# Designing a minibinder against a Clostridiaceae glutaredoxin

The target was a glutaredoxin from Clostridiaceae, a member of a family of small thiol-disulfide redox proteins. Its site comprised a stretch of helix and nearby loops, against which a 71-residue minibinder was modelled. All structures and outcomes described here were computed, and none was checked by experiment.

Target sequence: MKEVKFYCWTWCPYCIRAKELLTQKNIAFDEIVIDHDQKAMENLTAVSGSDSVPQIFVDGDYIGGCDELYQLEKDGKFDEIFRS

Starting binder: PFMEKYGKYMSEEEYEIFMDRAYKRLGKGMSKEEFRRRGERVMEKYFEEHPDEKADWQKIGEEFEEYFENQ

Here is the predicted structure of the unmutated complex.
């Protein structure tokens, strides 16, 4: 079972869109809403190199944000990353 | 109409994703068309106060909450 963490802001359209894909694909994930949490955002940027949301981690590995998630699906690599 | 004037602040995709989510959370008891009309007025005011800035969707979402929850 893969551990999936999804860091997001409530009203970010790309967070909303990325969450819809994870839900549509039946991926269990831990949704971590970090609205107004500057320290959490700084910690994430230090790990991922990204200062935007969403930030998606699988088993502690940074996968990317919304565009990267949809690119994985388009390339047929989604199941490889998120399942098994 | 709205996107012709304000599309420099956001993509059409951003607008549609945001507005659909906002309607589901805040538009109870209101038609989709009326919700969008009122929501566009809230966004117009936001962009008039923040010229030359891309949409800050978290702030816009909070403006929507304030407006629609006080109806």

The target's helix supplied Pro13, Tyr14, Ile16, Arg17 and Lys19, and its loops supplied Trp9, Thr10, Trp11, Cys12, Asp35 and His36. The starting binder met this surface with helices 2 and 4. Each mutant was made from, and compared with, the best design so far, called the template.

## 1. P1S and S11T

P1S with S11T was favored by the calculation and became the template. Both positions lay in binder loops. Position 1 had no lasting target contact before or after, and Thr11 lost the glancing contact of Ser11 with target Tyr14. The contacts did not explain the gain.

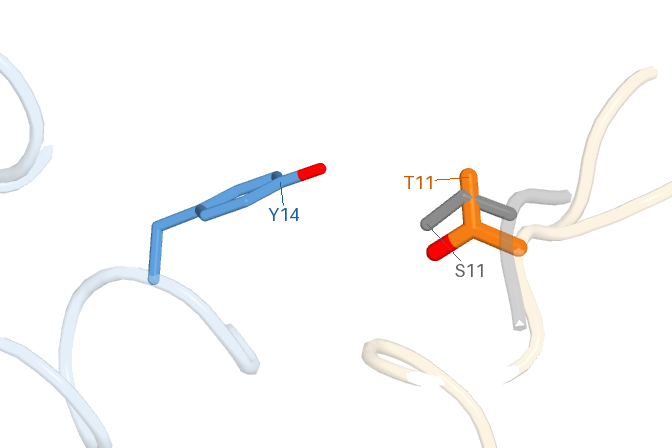
S11T beside target Tyr14, with the old side chain gray, the new one orange and the target residue blue. Here and below, any dashes link polar atoms that lie close in one sampled model; the text goes by what most predictions agree on, which may be fewer bonds.

## 2. E13W and E14L

Predicted affinity fell with E13W and E14L, and the template was kept. In binder helix 2, Trp13 lay against target Tyr14 and Arg17, replacing a salt bridge to Arg17. Leu14 still touched target Pro13 and Tyr14 but could not hydrogen-bond to the tyrosine as glutamate had. The added hydrophobic surface may not have repaid the lost polar interactions.

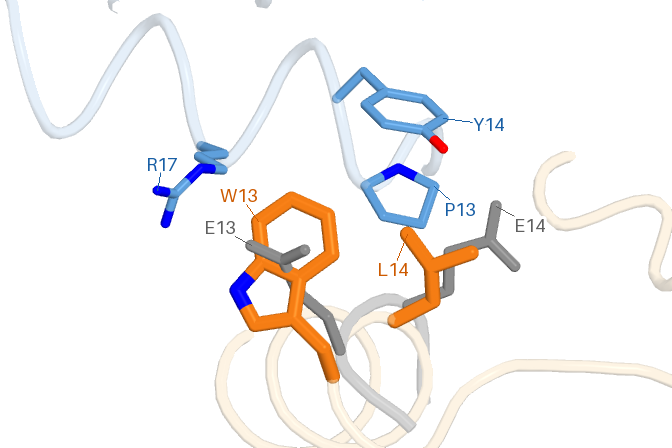
E13W and E14L with target Pro13, Tyr14 and Arg17.

## 3. E13W and R21V

E13W with R21V was predicted to be severely damaging and was discarded. Binder Glu13 had paired with target Arg17, while Arg21, also in helix 2, had rested on target Trp11 and Ile16. The mutant could not be placed reliably. Short, branched valine may have lacked reach or weakened the helix, though its effect was not isolated.

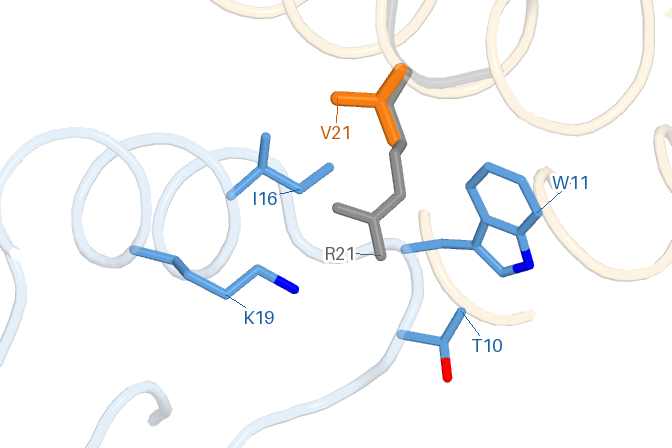
R21V laid onto the template's pose, near target Trp11, Ile16 and Lys19.

## 4. I17M and W57M

I17M and W57M gave a much poorer predicted binder, which was dropped. Binder Ile17 in helix 2 had contacted target Pro13, Ile16 and Arg17, and Trp57 in helix 4 had also met Pro13. No dependable binding mode emerged. Flexible methionines perhaps fitted around the proline less well than a branched side chain and a flat ring.

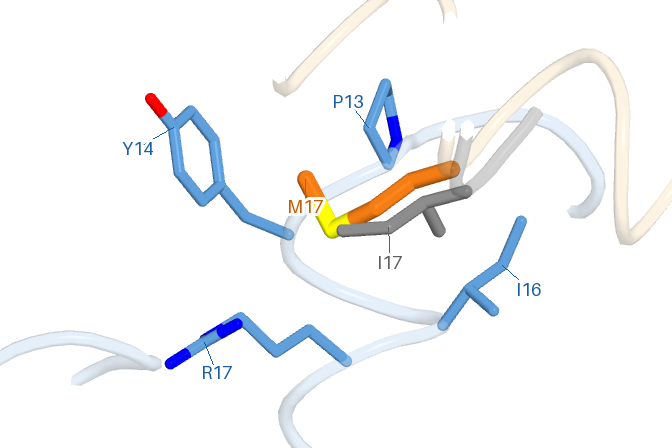
I17M among target Pro13, Tyr14, Ile16 and Arg17.

## 5. E65F

The calculation strongly disfavored E65F, so the template stood. Glu65 in binder helix 4 had both touched and hydrogen-bonded to target Trp11. Phenylalanine cannot make that bond, and its large nonpolar ring may have fitted poorly there. The mutant's placement was too uncertain to show the cause.

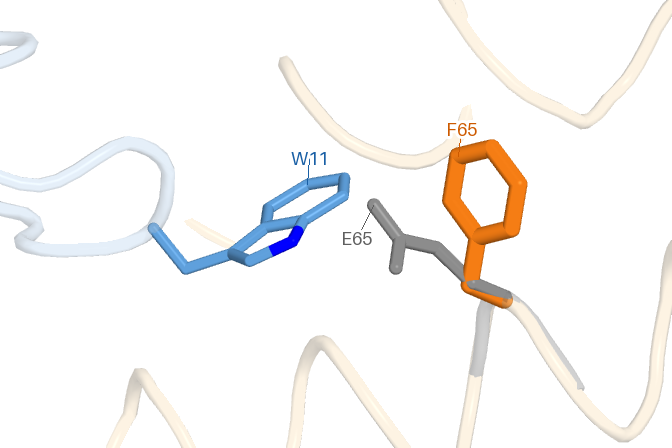
E65F superimposed on the template's pose beside target Trp11.

## 6. R21Y

The R21Y mutant was predicted to bind more tightly and became the template. Binder Tyr21 kept the arginine's contacts with target Trp11 and Ile16 while removing a positive charge near target Lys19. Binder Gln58 also gained packing against target Asp35. Relief of repulsion, together with a ring suited to a hydrophobic patch, plausibly explained the gain.

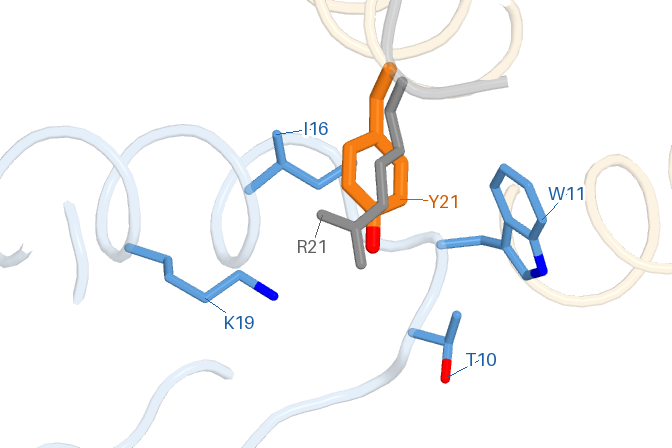
R21Y with target Thr10, Trp11, Ile16 and Lys19.

## 7. G61D and E62D

With G61D and E62D, predicted affinity fell sharply, and neither was kept. In binder helix 4, Gly61 had grazed target Trp11 and Glu62 had hydrogen-bonded to target His36. The modelled complex was unreliable, but a charged side chain where glycine had left space may have crowded the tryptophan.

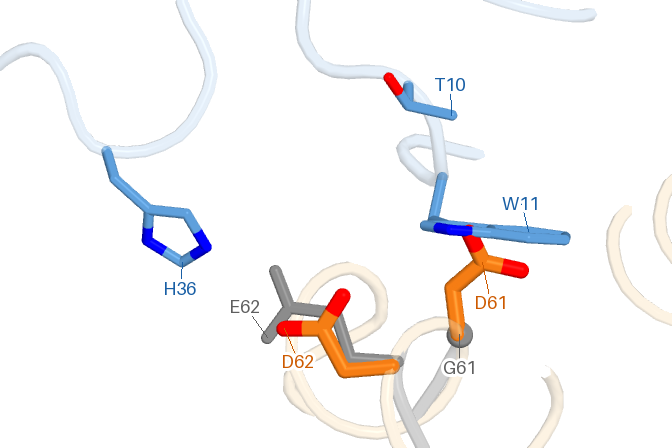
G61D and E62D laid onto the template's pose, with target Thr10, Trp11 and His36.

## 8. E53R

E53R was strongly disfavored by the calculation and set aside. Glu53, in a binder loop, had made no persistent target contact, yet the mutant had no convincing placement. The interface contacts offered no explanation.

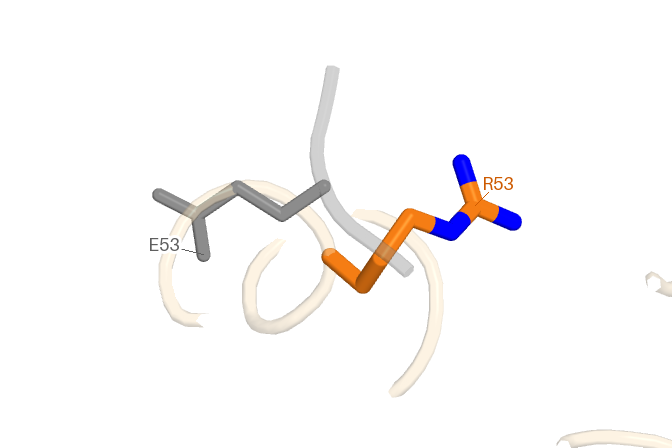
E53R on the template's pose, with no target residue near enough to draw.

## 9. E49Q

E49Q left predicted affinity essentially unchanged and was not adopted. Neither side chain at this position in binder helix 3 engaged the target steadily, consistent with the neutral result.

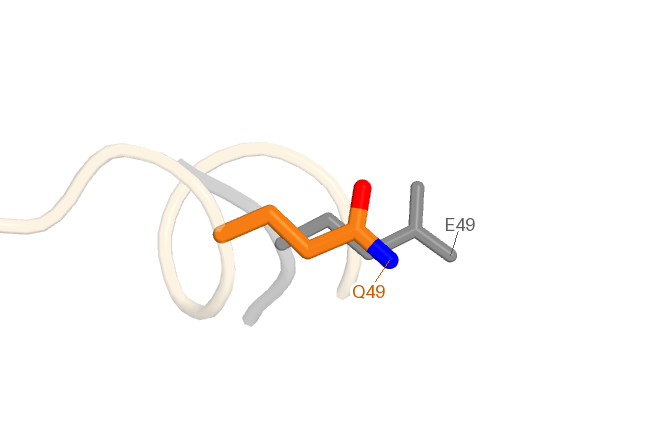
E49Q, with no target residue close enough to show.

## 10. E13K and Q58L

The mutant carrying E13K and Q58L was predicted to bind more weakly and was dropped. Binder Lys13 put a like charge beside target Arg17 in place of the salt bridge. Gln58 in binder helix 4 had hydrogen-bonded to target Asp35 and to the backbone of Thr10 and Trp11, whereas Leu58 merely leaned on Asp35 and His36. Repulsion, lost hydrogen bonds or both could have been responsible.

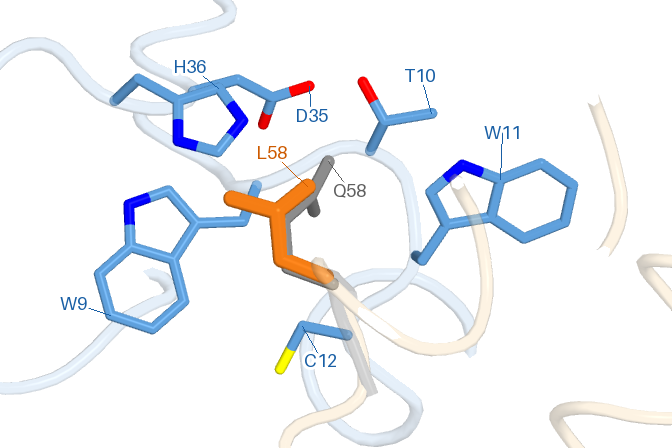
Q58L near target Thr10, Trp11, Asp35 and His36.

## 11. E14D and Y21Q

E14D with Y21Q produced a poorer predicted binder, leaving the template in place. Binder Asp14 kept target Pro13 and formed a salt bridge with Arg17, but lost Tyr14. Binder Gln21 retained target Trp11 and Ile16 and added a hydrogen bond to the Thr10 backbone. Meanwhile, binder Gln58 exchanged target Asp35 for Trp9 and the Cys12 backbone. The new contacts apparently did not offset the losses, which included the ring at binder position 21.

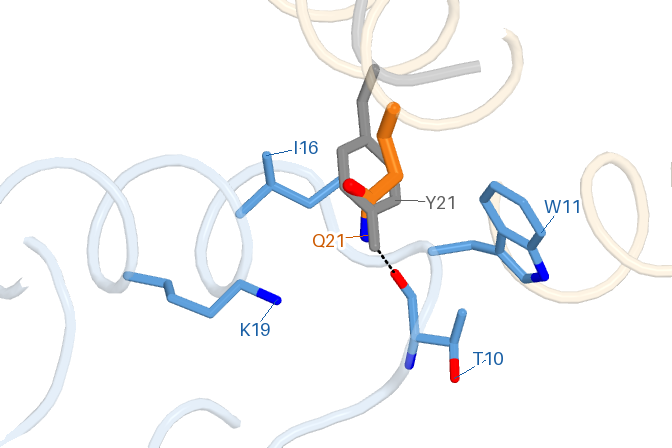
Y21Q beside target Thr10, Trp11, Ile16 and Lys19.

## 12. E14P and E62D

E14P and E62D were predicted to be tolerated, without a gain, and were not carried forward. Binder Pro14 touched target Pro13 but not Tyr14, and Gln58 lost its packing against target Asp35. Binder Asp62 preserved the hydrogen bond to target His36. Its acceptance here suggested that G61D had been the main problem in mutant 7.

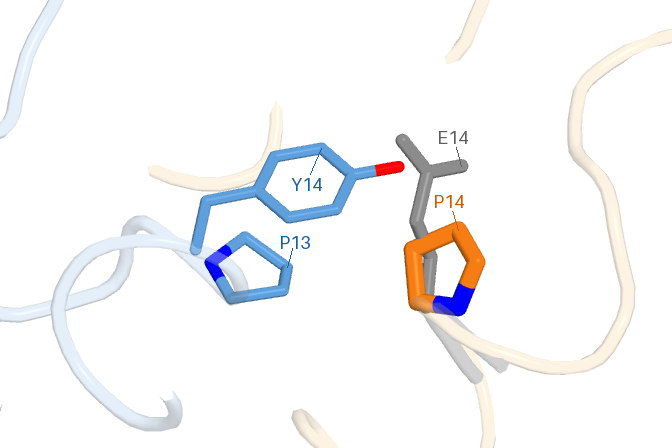
E14P with target Pro13 and Tyr14.

## 13. W57L and E65M

Predicted affinity fell steeply with W57L and E65M, and both were discarded. The binder shifted, so that position 57 moved from target Pro13 to Trp11, and position 65 from target Trp11 to Pro13, Tyr14 and Arg17. Binder Glu14 lost target Tyr14, and binder Ala22 lost target Trp11. The original pair may have helped to hold helix 4 in register.

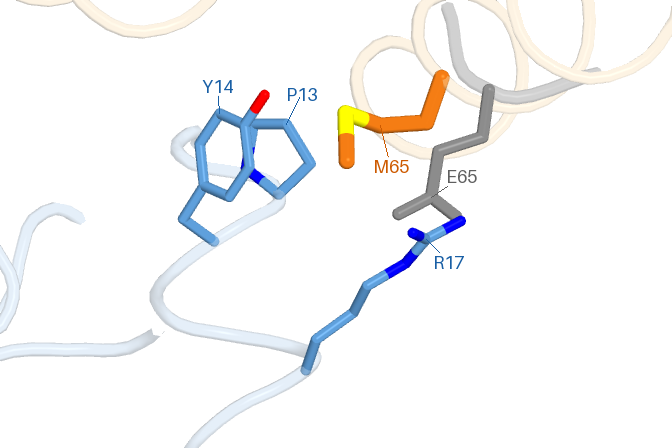
E65M near target Pro13, Tyr14 and Arg17, with the old binder laid onto the new pose.

## 14. Q58E and E65H

The calculation neither favored nor disfavored Q58E with E65H, and the template remained. Binder Glu58 touched target Trp9 and Trp11 and hydrogen-bonded to the backbone from Thr10 to Cys12, although it sat near the like-charged Asp35. Binder His65 made no steady contact, and Ala22 lost target Trp11. The extended backbone bonding may have compensated, and in this context the hydrogen bond from position 65 was dispensable.

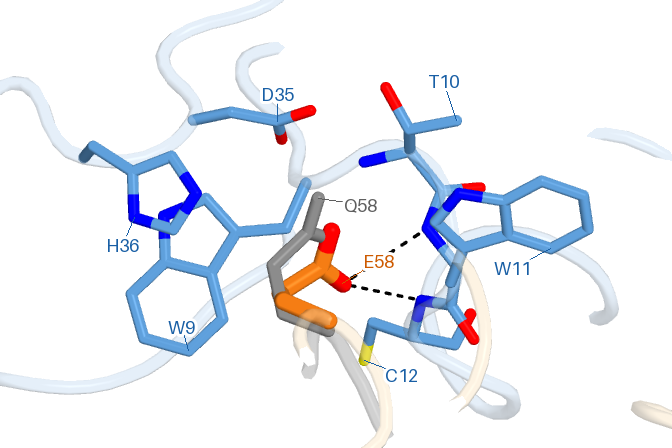
Q58E with target Trp9, Thr10, Trp11, Cys12 and Asp35.

## 15. A22P

A22P was predicted to be highly damaging and was rejected. Binder Ala22 had sat against target Trp11, and no trustworthy complex was obtained with proline. Lacking a backbone amide hydrogen, proline probably disrupted helix 2 where it cradled the tryptophan.

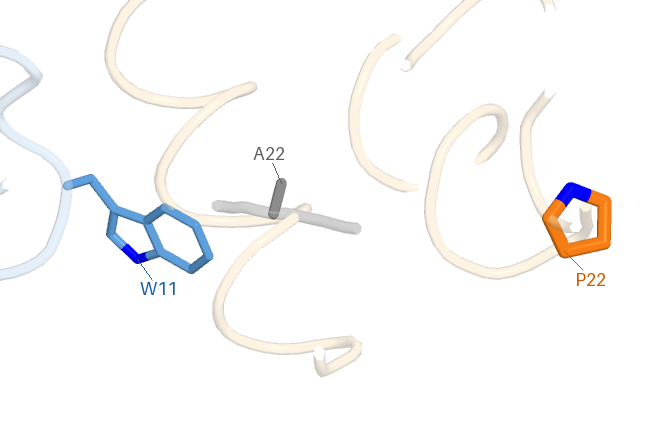
A22P overlaid on the template's pose next to target Trp11.

## 16. E13Q and K59A

Predicted affinity rose with E13Q and K59A, and this mutant became the template. Binder Gln13 gave up the salt bridge and only brushed target Tyr14 and Arg17. Position 59 in binder helix 4 had no steady target contact in either form, and Glu62 came near the like-charged target Asp35. These contacts did not account for the gain, and neither mutation could be credited alone.

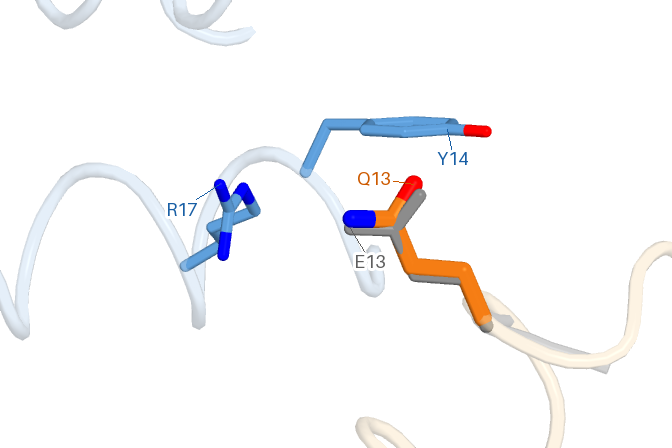
E13Q beside target Tyr14 and Arg17.

## 17. E14R and R25E

E14R with R25E yielded a far poorer predicted binder and was not retained. Binder Glu14 had engaged target Pro13 and Tyr14, and Arg25 had lain against target Trp11. The binder moved, neither new residue held a contact, and Gln58 lost its packing against target Asp35. Arginine at position 14 may have been repelled by target Arg17, and glutamate may have suited the tryptophan's electron-rich ring less well.

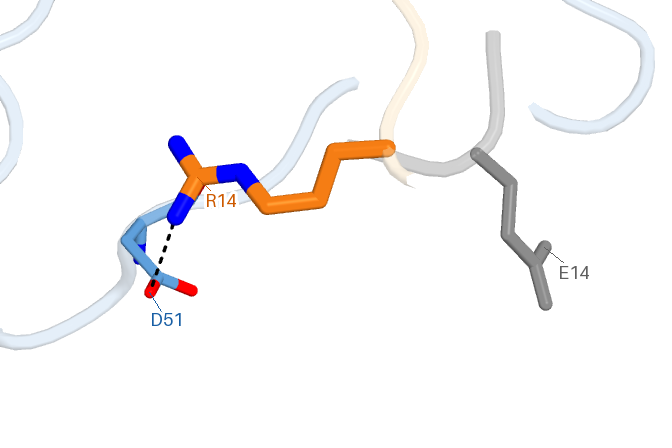
E14R with target Asp51, the old binder laid onto the new pose.

## The final design

Mutant 16 was the best overall and a far better predicted binder than the start, with a confidently modelled interface. It carried P1S, S11T, E13Q, R21Y and K59A.

Final binder: SFMEKYGKYMTEQEYEIFMDYAYKRLGKGMSKEEFRRRGERVMEKYFEEHPDEKADWQAIGEEFEEYFENQ

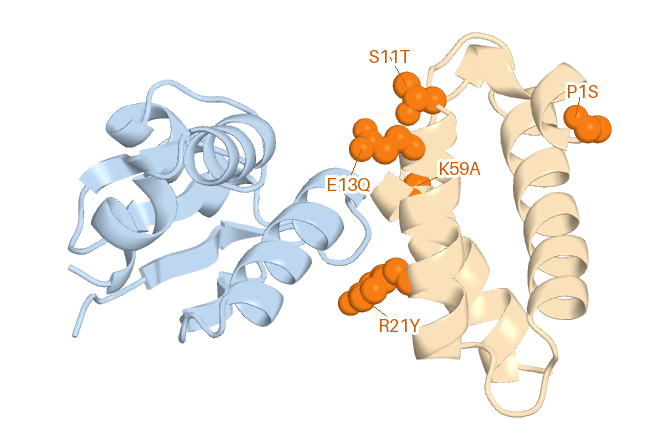
The final complex, with the target pale blue, the binder pale orange and side chains that differ from the start as orange spheres.

## What the target wanted from a binder

The predictions favored enclosing target Trp11 with binder Phe18, Tyr21, Ala22, Arg25, Leu26 and Glu65, and covering target Pro13 with the hydrophobic Ile17 and Trp57. The only gain traced to a single mutation came from an uncharged aromatic residue at binder position 21, near target Ile16 and Lys19.

On the binder's polar side, the calculations favored a residue at 58 able to hydrogen-bond to the target's loop backbone, and accepted either acid at 62 facing target His36. The salt bridge from position 13 was not required. Proline at 14 and histidine at 65 were each tolerated in a double mutant, but nothing tried there improved on glutamate.

The predictions argued against proline at binder position 22, phenylalanine at 65 and arginine at 53. Less certainly, because the mutations came in pairs, they also argued against positive charge at 13 or 14, valine or glutamine at 21, acids at 25 or 61, leucine at 58, methionine at 65, and replacing Ile17 or Trp57.